# A nanobody against a plasmid stabilization protein

A lone tryptophan sits on a strand of the target, a plasmid stabilization protein from unclassified Desulfobacteraceae. The site around it includes neighbouring strands and a short helical stretch.

Target sequence: MRIEITKSAKKDLSDLEQTDRERILRAIFNFREHPETADIRKLKGKPVRWRLRVGVFRIIFEMNQEENIIYILSVRHRKEAYR

Starting nanobody: QVQLVESGGGSVQAGGSLRLSCVASGDIRDFPLFGWFRQAPGKEREGVAALIWLAGRTYYADSVKGRFTVSLDNAKNTVYLQMNSLKPEDTALYYCAAAKSLSSGVFDPEEYDYWGQGTQVTVSA

All structures and outcomes here are computed, and none has been checked by experiment. Mutations are always in the nanobody, and numbering runs sequentially along each chain rather than following an antibody scheme.

## Contacts across the three CDR loops

Problem: What follows from histidine in place of Phe31, glutamine in place of Tyr59, tyrosine in place of Ser101 and lysine in place of Leu102?

Solution: The candidate ranks far worse than the start and has no reliable pose. Tyr59 and Leu102 both lie against target Glu36, Ser101 meets target Arg41, and the binder's Phe31 grazes target Trp50. No single mutation can be blamed.

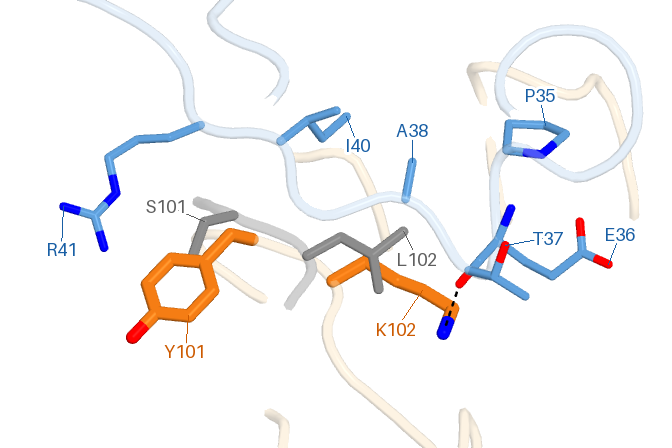
Lysine at 102 and tyrosine at 101 near target Glu36, Ile40 and Arg41, with old side chains gray, new ones orange and target residues blue. Dashes in these pictures mark polar contacts in a single prediction; the text counts only contacts that most of the models share.

Problem: How does leucine fare in place of both Tyr59 and Ser103?

Solution: It underperforms in silico, leaving the pose uncertain. Ser103 only brushes target Ala38 and Asp39, but Tyr59 in CDR2 hydrogen-bonds to target Glu36, which a leucine side chain cannot do.

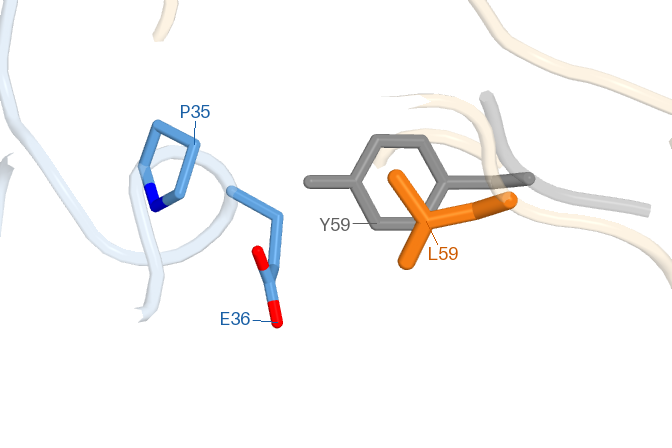
Leucine in place of Tyr59, near target Pro35 and Glu36.

Problem: What about serine alone in place of Tyr59?

Solution: It comes out behind in the prediction, without a dependable pose. Serine keeps a hydroxyl, so the ring's reach and packing against target Glu36 probably matter too.

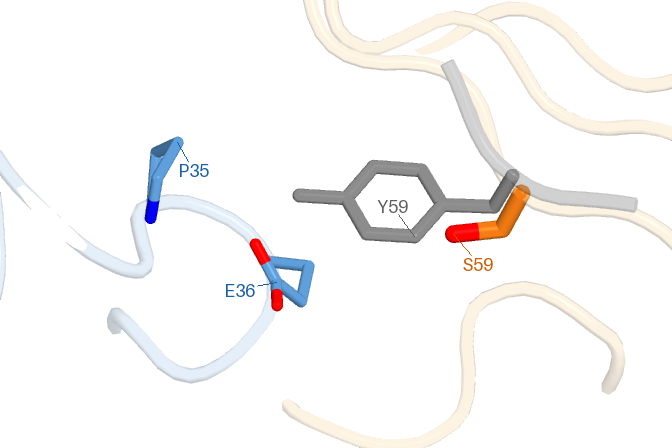
Serine in place of Tyr59, near target Pro35 and Glu36.

Problem: Does tyrosine in place of Lys100 suit CDR3?

Solution: This mutation is expected to reduce affinity, and no clear pose emerges. Lys100 scarcely meets target Arg41 and Lys42, so lost contacts explain little.

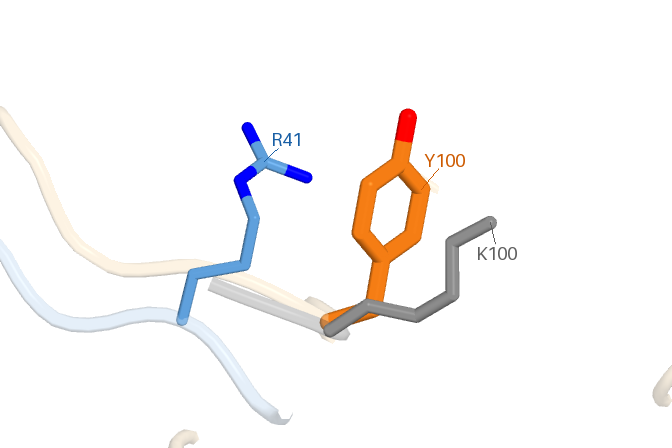
Tyrosine in place of Lys100, near target Arg41.

Problem: What comes of leucine in place of Pro32 and Phe107, alanine in place of Ser101 and glycine in place of Ser104?

Solution: The candidate ranks worse and cannot be placed with confidence. Pro32 rests on target Ile40 and Trp50, and Ser101 on Arg41, while the other two lack lasting contacts. Crowding at 32 is one possible cause.

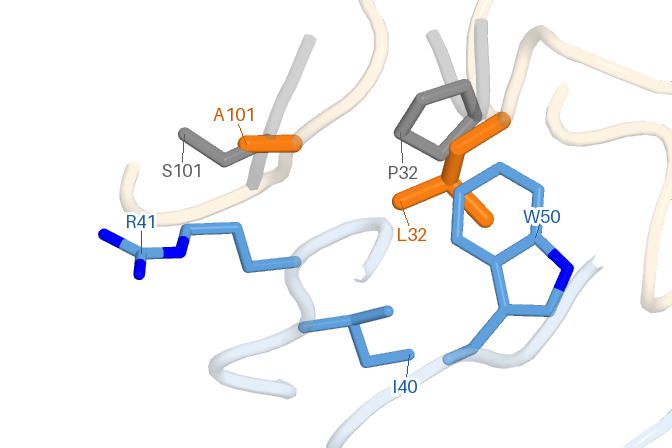
Leucine at 32 and alanine at 101, near target Ile40, Arg41 and Trp50.

## Around the target's tryptophan

Problem: What happens with alanine in place of Pro32 and valine in place of Leu54?

Solution: The pair comes out ahead in the prediction and becomes the best design so far. Ala32 in CDR1 keeps target Ile40 and Trp50, while Val54 in CDR2 keeps Trp50 and Phe61 but loses Met63. Binder Arg29 leaves target Gln65, and binder Lys100 gains a backbone hydrogen bond with target Lys42. Smaller side chains may let the loops settle differently, though neither mutation is isolated.

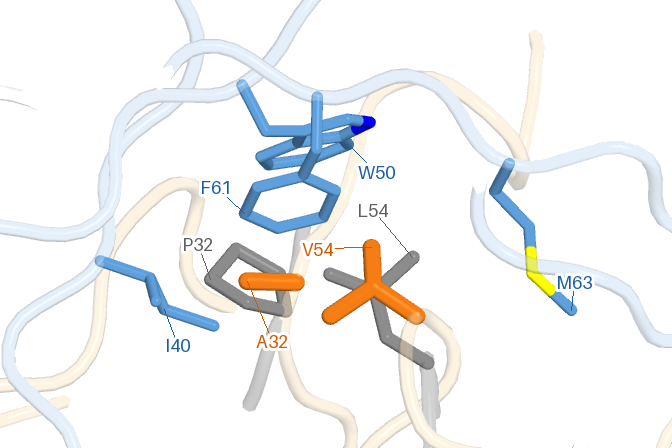
Alanine at 32 and valine at 54, near target Ile40, Trp50, Phe61 and Met63.

Problem: How do leucine in place of Ala32 and tyrosine in place of Phe107 compare?

Solution: They underperform the best design so far in silico. Leu32 meets the same target Ile40 and Trp50, and position 107 still has no stable contact, so the contacts leave the drop unexplained.

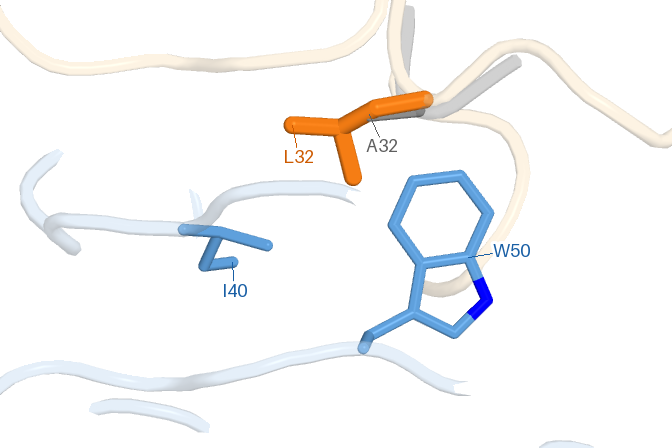
Leucine in place of Ala32, near target Ile40 and Trp50.

Problem: What does tryptophan in place of Asp30 do?

Solution: It is predicted to destabilize the complex. Both residues lie against target Lys42, but tryptophan gives up a negative charge that probably suits this lysine.

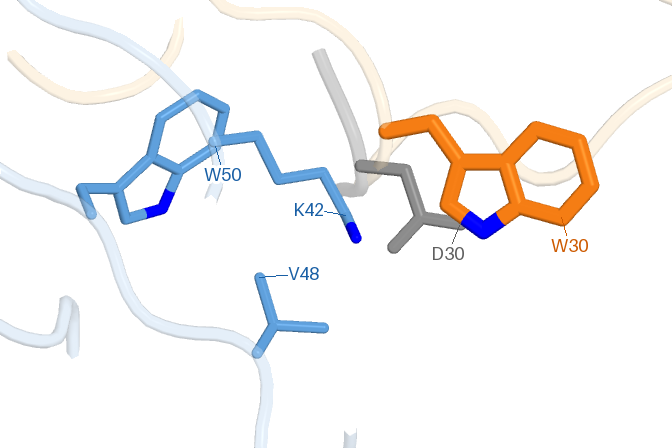
Tryptophan in place of Asp30, near target Lys42, Val48 and Trp50.

## CDR3 along the target's strand

Problem: How does tyrosine in place of Leu102 fare?

Solution: It is expected to enhance affinity and is carried forward. Tyr102 retains leucine's packing on target Glu36 and Ile40 and the backbone hydrogen bond with Ile40. It also leans on target Pro35 and hydrogen-bonds to its backbone, as a hydroxyl-tipped ring can. Binder Ser103 now meets target Asp39.

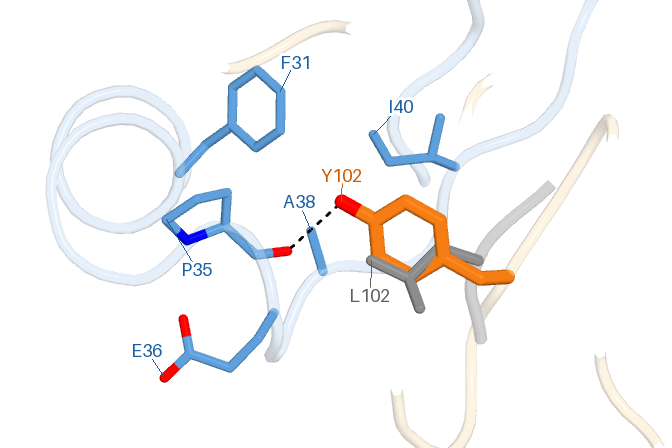
Tyrosine in place of Leu102, near target Pro35, Glu36 and Ile40.

Problem: And glutamate in place of Lys100?

Solution: The candidate ranks better and is kept. Packing and backbone bonding with target Lys42 persist, and a salt bridge joins them, so replacing like charges with opposite ones probably helps. Binder Ala55 also reaches target Phe31.

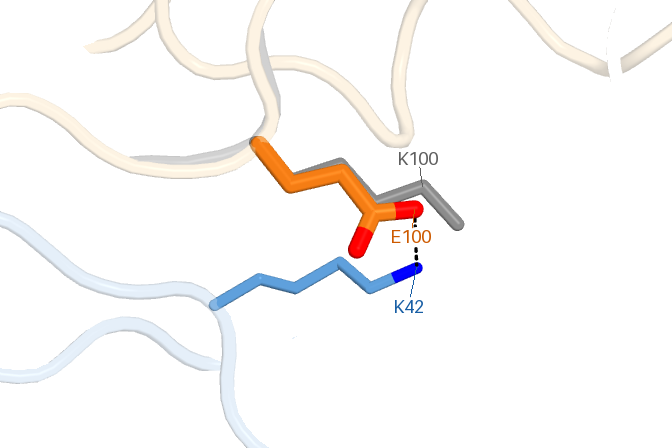
Glutamate in place of Lys100, near target Lys42.

Problem: What results from threonine in place of Ile52 and tryptophan in place of Tyr102?

Solution: The pair falls far behind in the prediction, with no trustworthy pose. Both original residues cover target Pro35 and Glu36. Threonine offers less nonpolar surface and tryptophan is bulkier and lacks the hydroxyl, so either could be responsible.

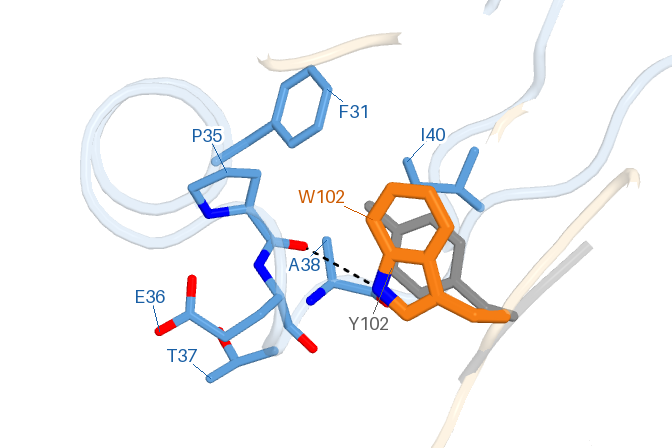
Tryptophan in place of Tyr102, near target Pro35, Glu36 and Ile40.

## The helical stretch, the nonpolar patch and their edges

Problem: What comes of leucine in place of Arg29 and Val54, lysine in place of Arg57 and glycine in place of Ser101?

Solution: This candidate outperforms in silico, and all four mutations are carried forward. Arg29 only skims target Val48 and Trp50, whereas Leu29 rests on Gln65. Leu54 adds target Phe31 and Met63 to Trp50 and Phe61. Lys57 stays on target Pro35 and trades hydrogen bonds to the backbone of Arg32 and Glu33 for a salt bridge with Glu33. Gly101 all but leaves target Arg41. Fuller nonpolar packing and charge pairing may both contribute, but the credit cannot be divided.

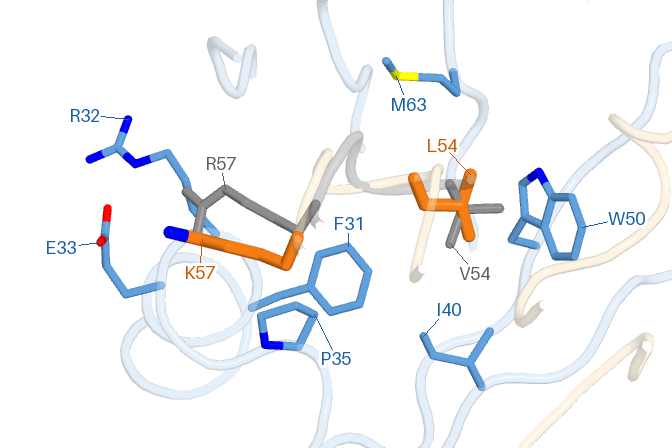
Leucine at 54 and lysine at 57, near target Phe31, Glu33, Pro35, Trp50 and Met63.

Problem: What is the effect of lysine in place of Ala55?

Solution: It ranks far worse. Alanine meets only target Pro35, while lysine adds Met1, Phe31 and Arg32, including a hydrogen bond to the Arg32 backbone. Binder Tyr102 gains target Ala38, but binder Lys57 loses Glu33 and its salt bridge. The long, charged side chain may disturb its neighbour at a cost that extra contacts cannot repay.

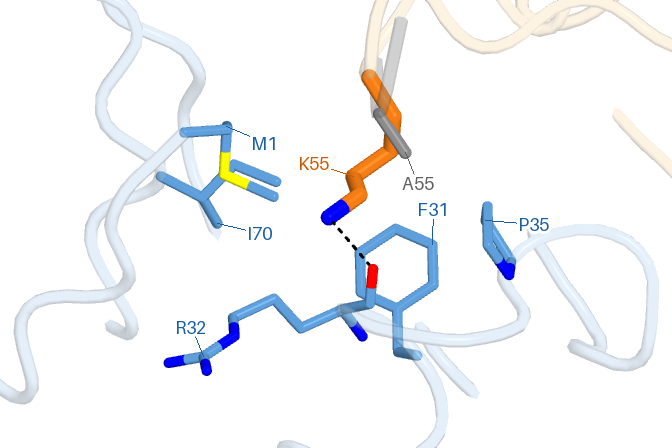
Lysine in place of Ala55, near target Met1, Phe31, Arg32 and Pro35.

Problem: How does arginine in place of Ser104 fare?

Solution: The prediction is essentially unchanged, and serine stays. Serine just grazes target Glu36 and arginine finds no lasting partner, suggesting a peripheral position.

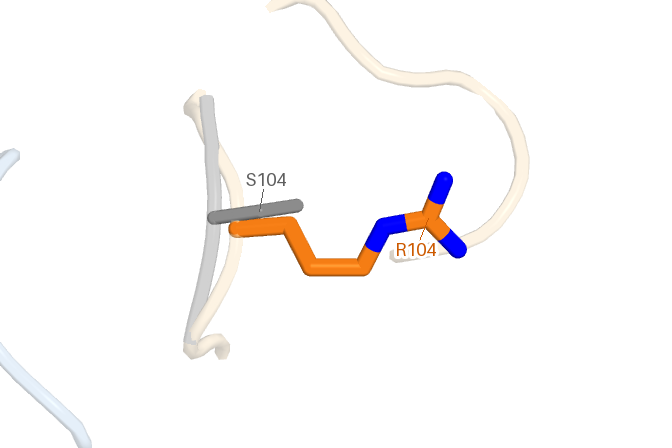
Arginine in place of Ser104, with no target residue close enough to be drawn.

Problem: What about histidine in place of Gly101?

Solution: The two rank about level, so glycine remains. Histidine lies against target Arg41, which glycine hardly reaches, yet that contact appears to add little.

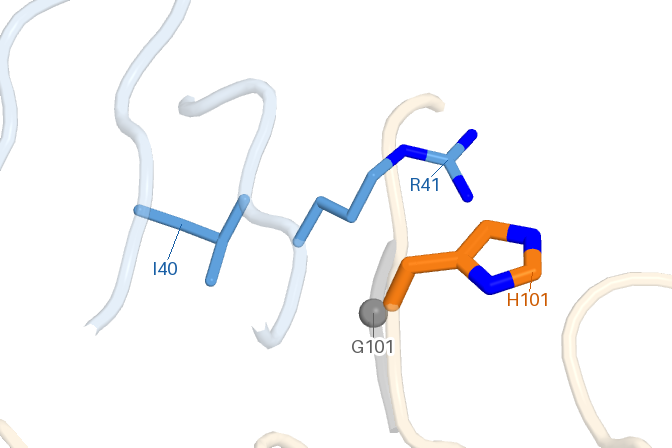
Histidine in place of Gly101, near target Ile40 and Arg41.

Problem: What does methionine in place of Leu54 do?

Solution: It is predicted to stabilize the complex and becomes the best design so far. The target partners remain Phe31, Trp50, Phe61 and Met63, and binder Asn74 even loses a hydrogen bond to target Gln65. These contacts do not explain the gain, although flexible methionine may fit the aromatic rings more closely.

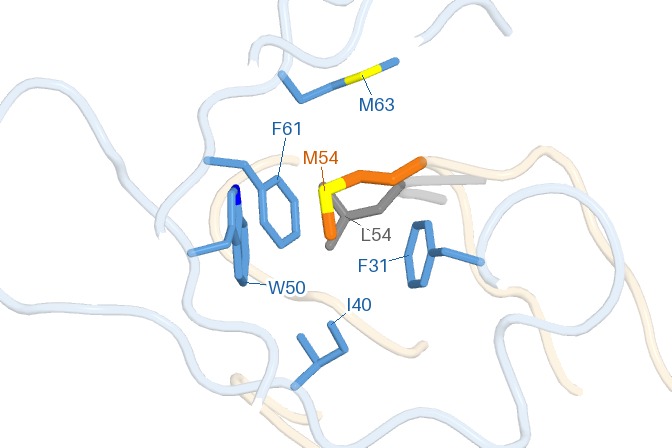
Methionine in place of Leu54, near target Phe31, Trp50, Phe61 and Met63.

Problem: What follows from tryptophan in place of Ala32 and glutamate in place of Lys57?

Solution: Together they underperform badly in silico, and the pose is unresolved. Ala32 sits against target Trp50, where a large ring may not fit. Lys57 lies on target Pro35 and Glu33, and the latter could repel a glutamate.

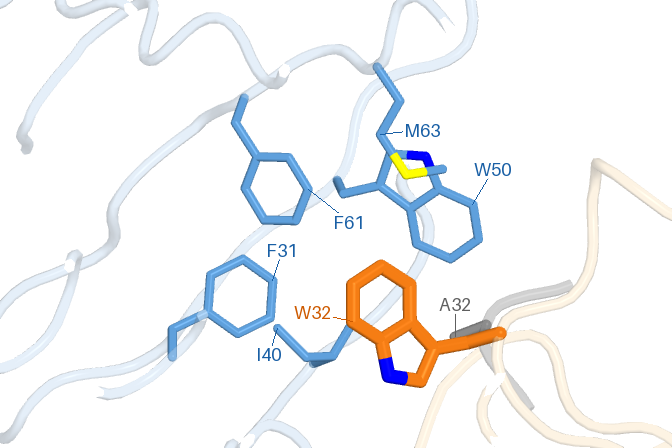
Tryptophan in place of Ala32, near target Ile40, Trp50 and Phe61.

Problem: How do valine in place of Met54 and isoleucine in place of Tyr102 compare?

Solution: They come out far behind in the prediction. Val54 loses target Phe31 and Met63, and Ile102 keeps only the backbone bond with target Ile40. Binder Ala55 gains target Phe31, but binder Leu29 and Ser103 lose Gln65 and Asp39. Thinner packing at both sites is a likely cause.

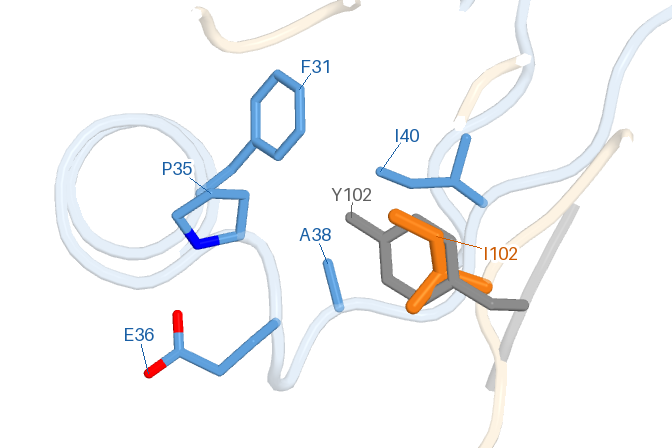
Isoleucine in place of Tyr102, near target Pro35, Glu36 and Ile40.

## What the target wants from a binder

The best design overall carries Leu29, Ala32, Met54, Lys57, Glu100, Gly101 and Tyr102. It ranks far better than the start, with a confidently predicted interface.

Final nanobody: QVQLVESGGGSVQAGGSLRLSCVASGDILDFALFGWFRQAPGKEREGVAALIWMAGKTYYADSVKGRFTVSLDNAKNTVYLQMNSLKPEDTALYYCAAAEGYSSGVFDPEEYDYWGQGTQVTVSA

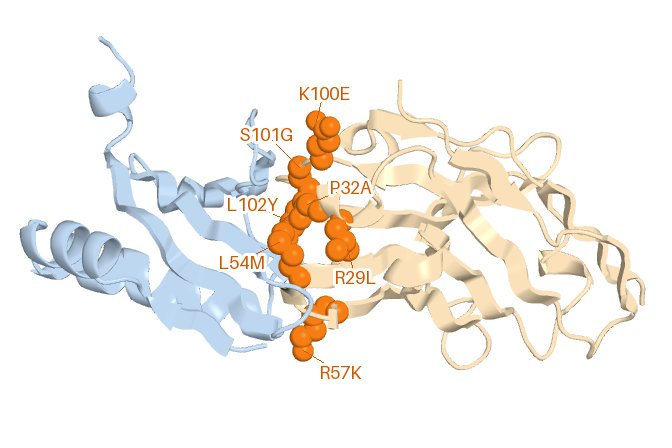
The final complex, with the target pale blue, the binder pale orange and side chains that differ from the start as orange spheres.

The predictions favor a flexible nonpolar side chain at binder position 54, with methionine covering target Phe31, Trp50, Phe61 and Met63. They favor tyrosines at 59 and 102, which combine packing and hydrogen bonding around target Pro35 and Glu36, alongside binder Ile52. CDR3 pairs its backbone with target Ile40 and Lys42, and acidic residues at binder positions 30 and 100 suit that lysine. Lysine at 57 complements target Glu33, though it is never tested alone.

The predictions also favor keeping binder positions 32 and 55 small, with the evidence for 32 coming only from combined mutations. They disfavor shortening Tyr59 or putting the aromatic rings tried at 30 and 100 beside target Lys42, while histidine at 101 and arginine at 104 bring no clear gain.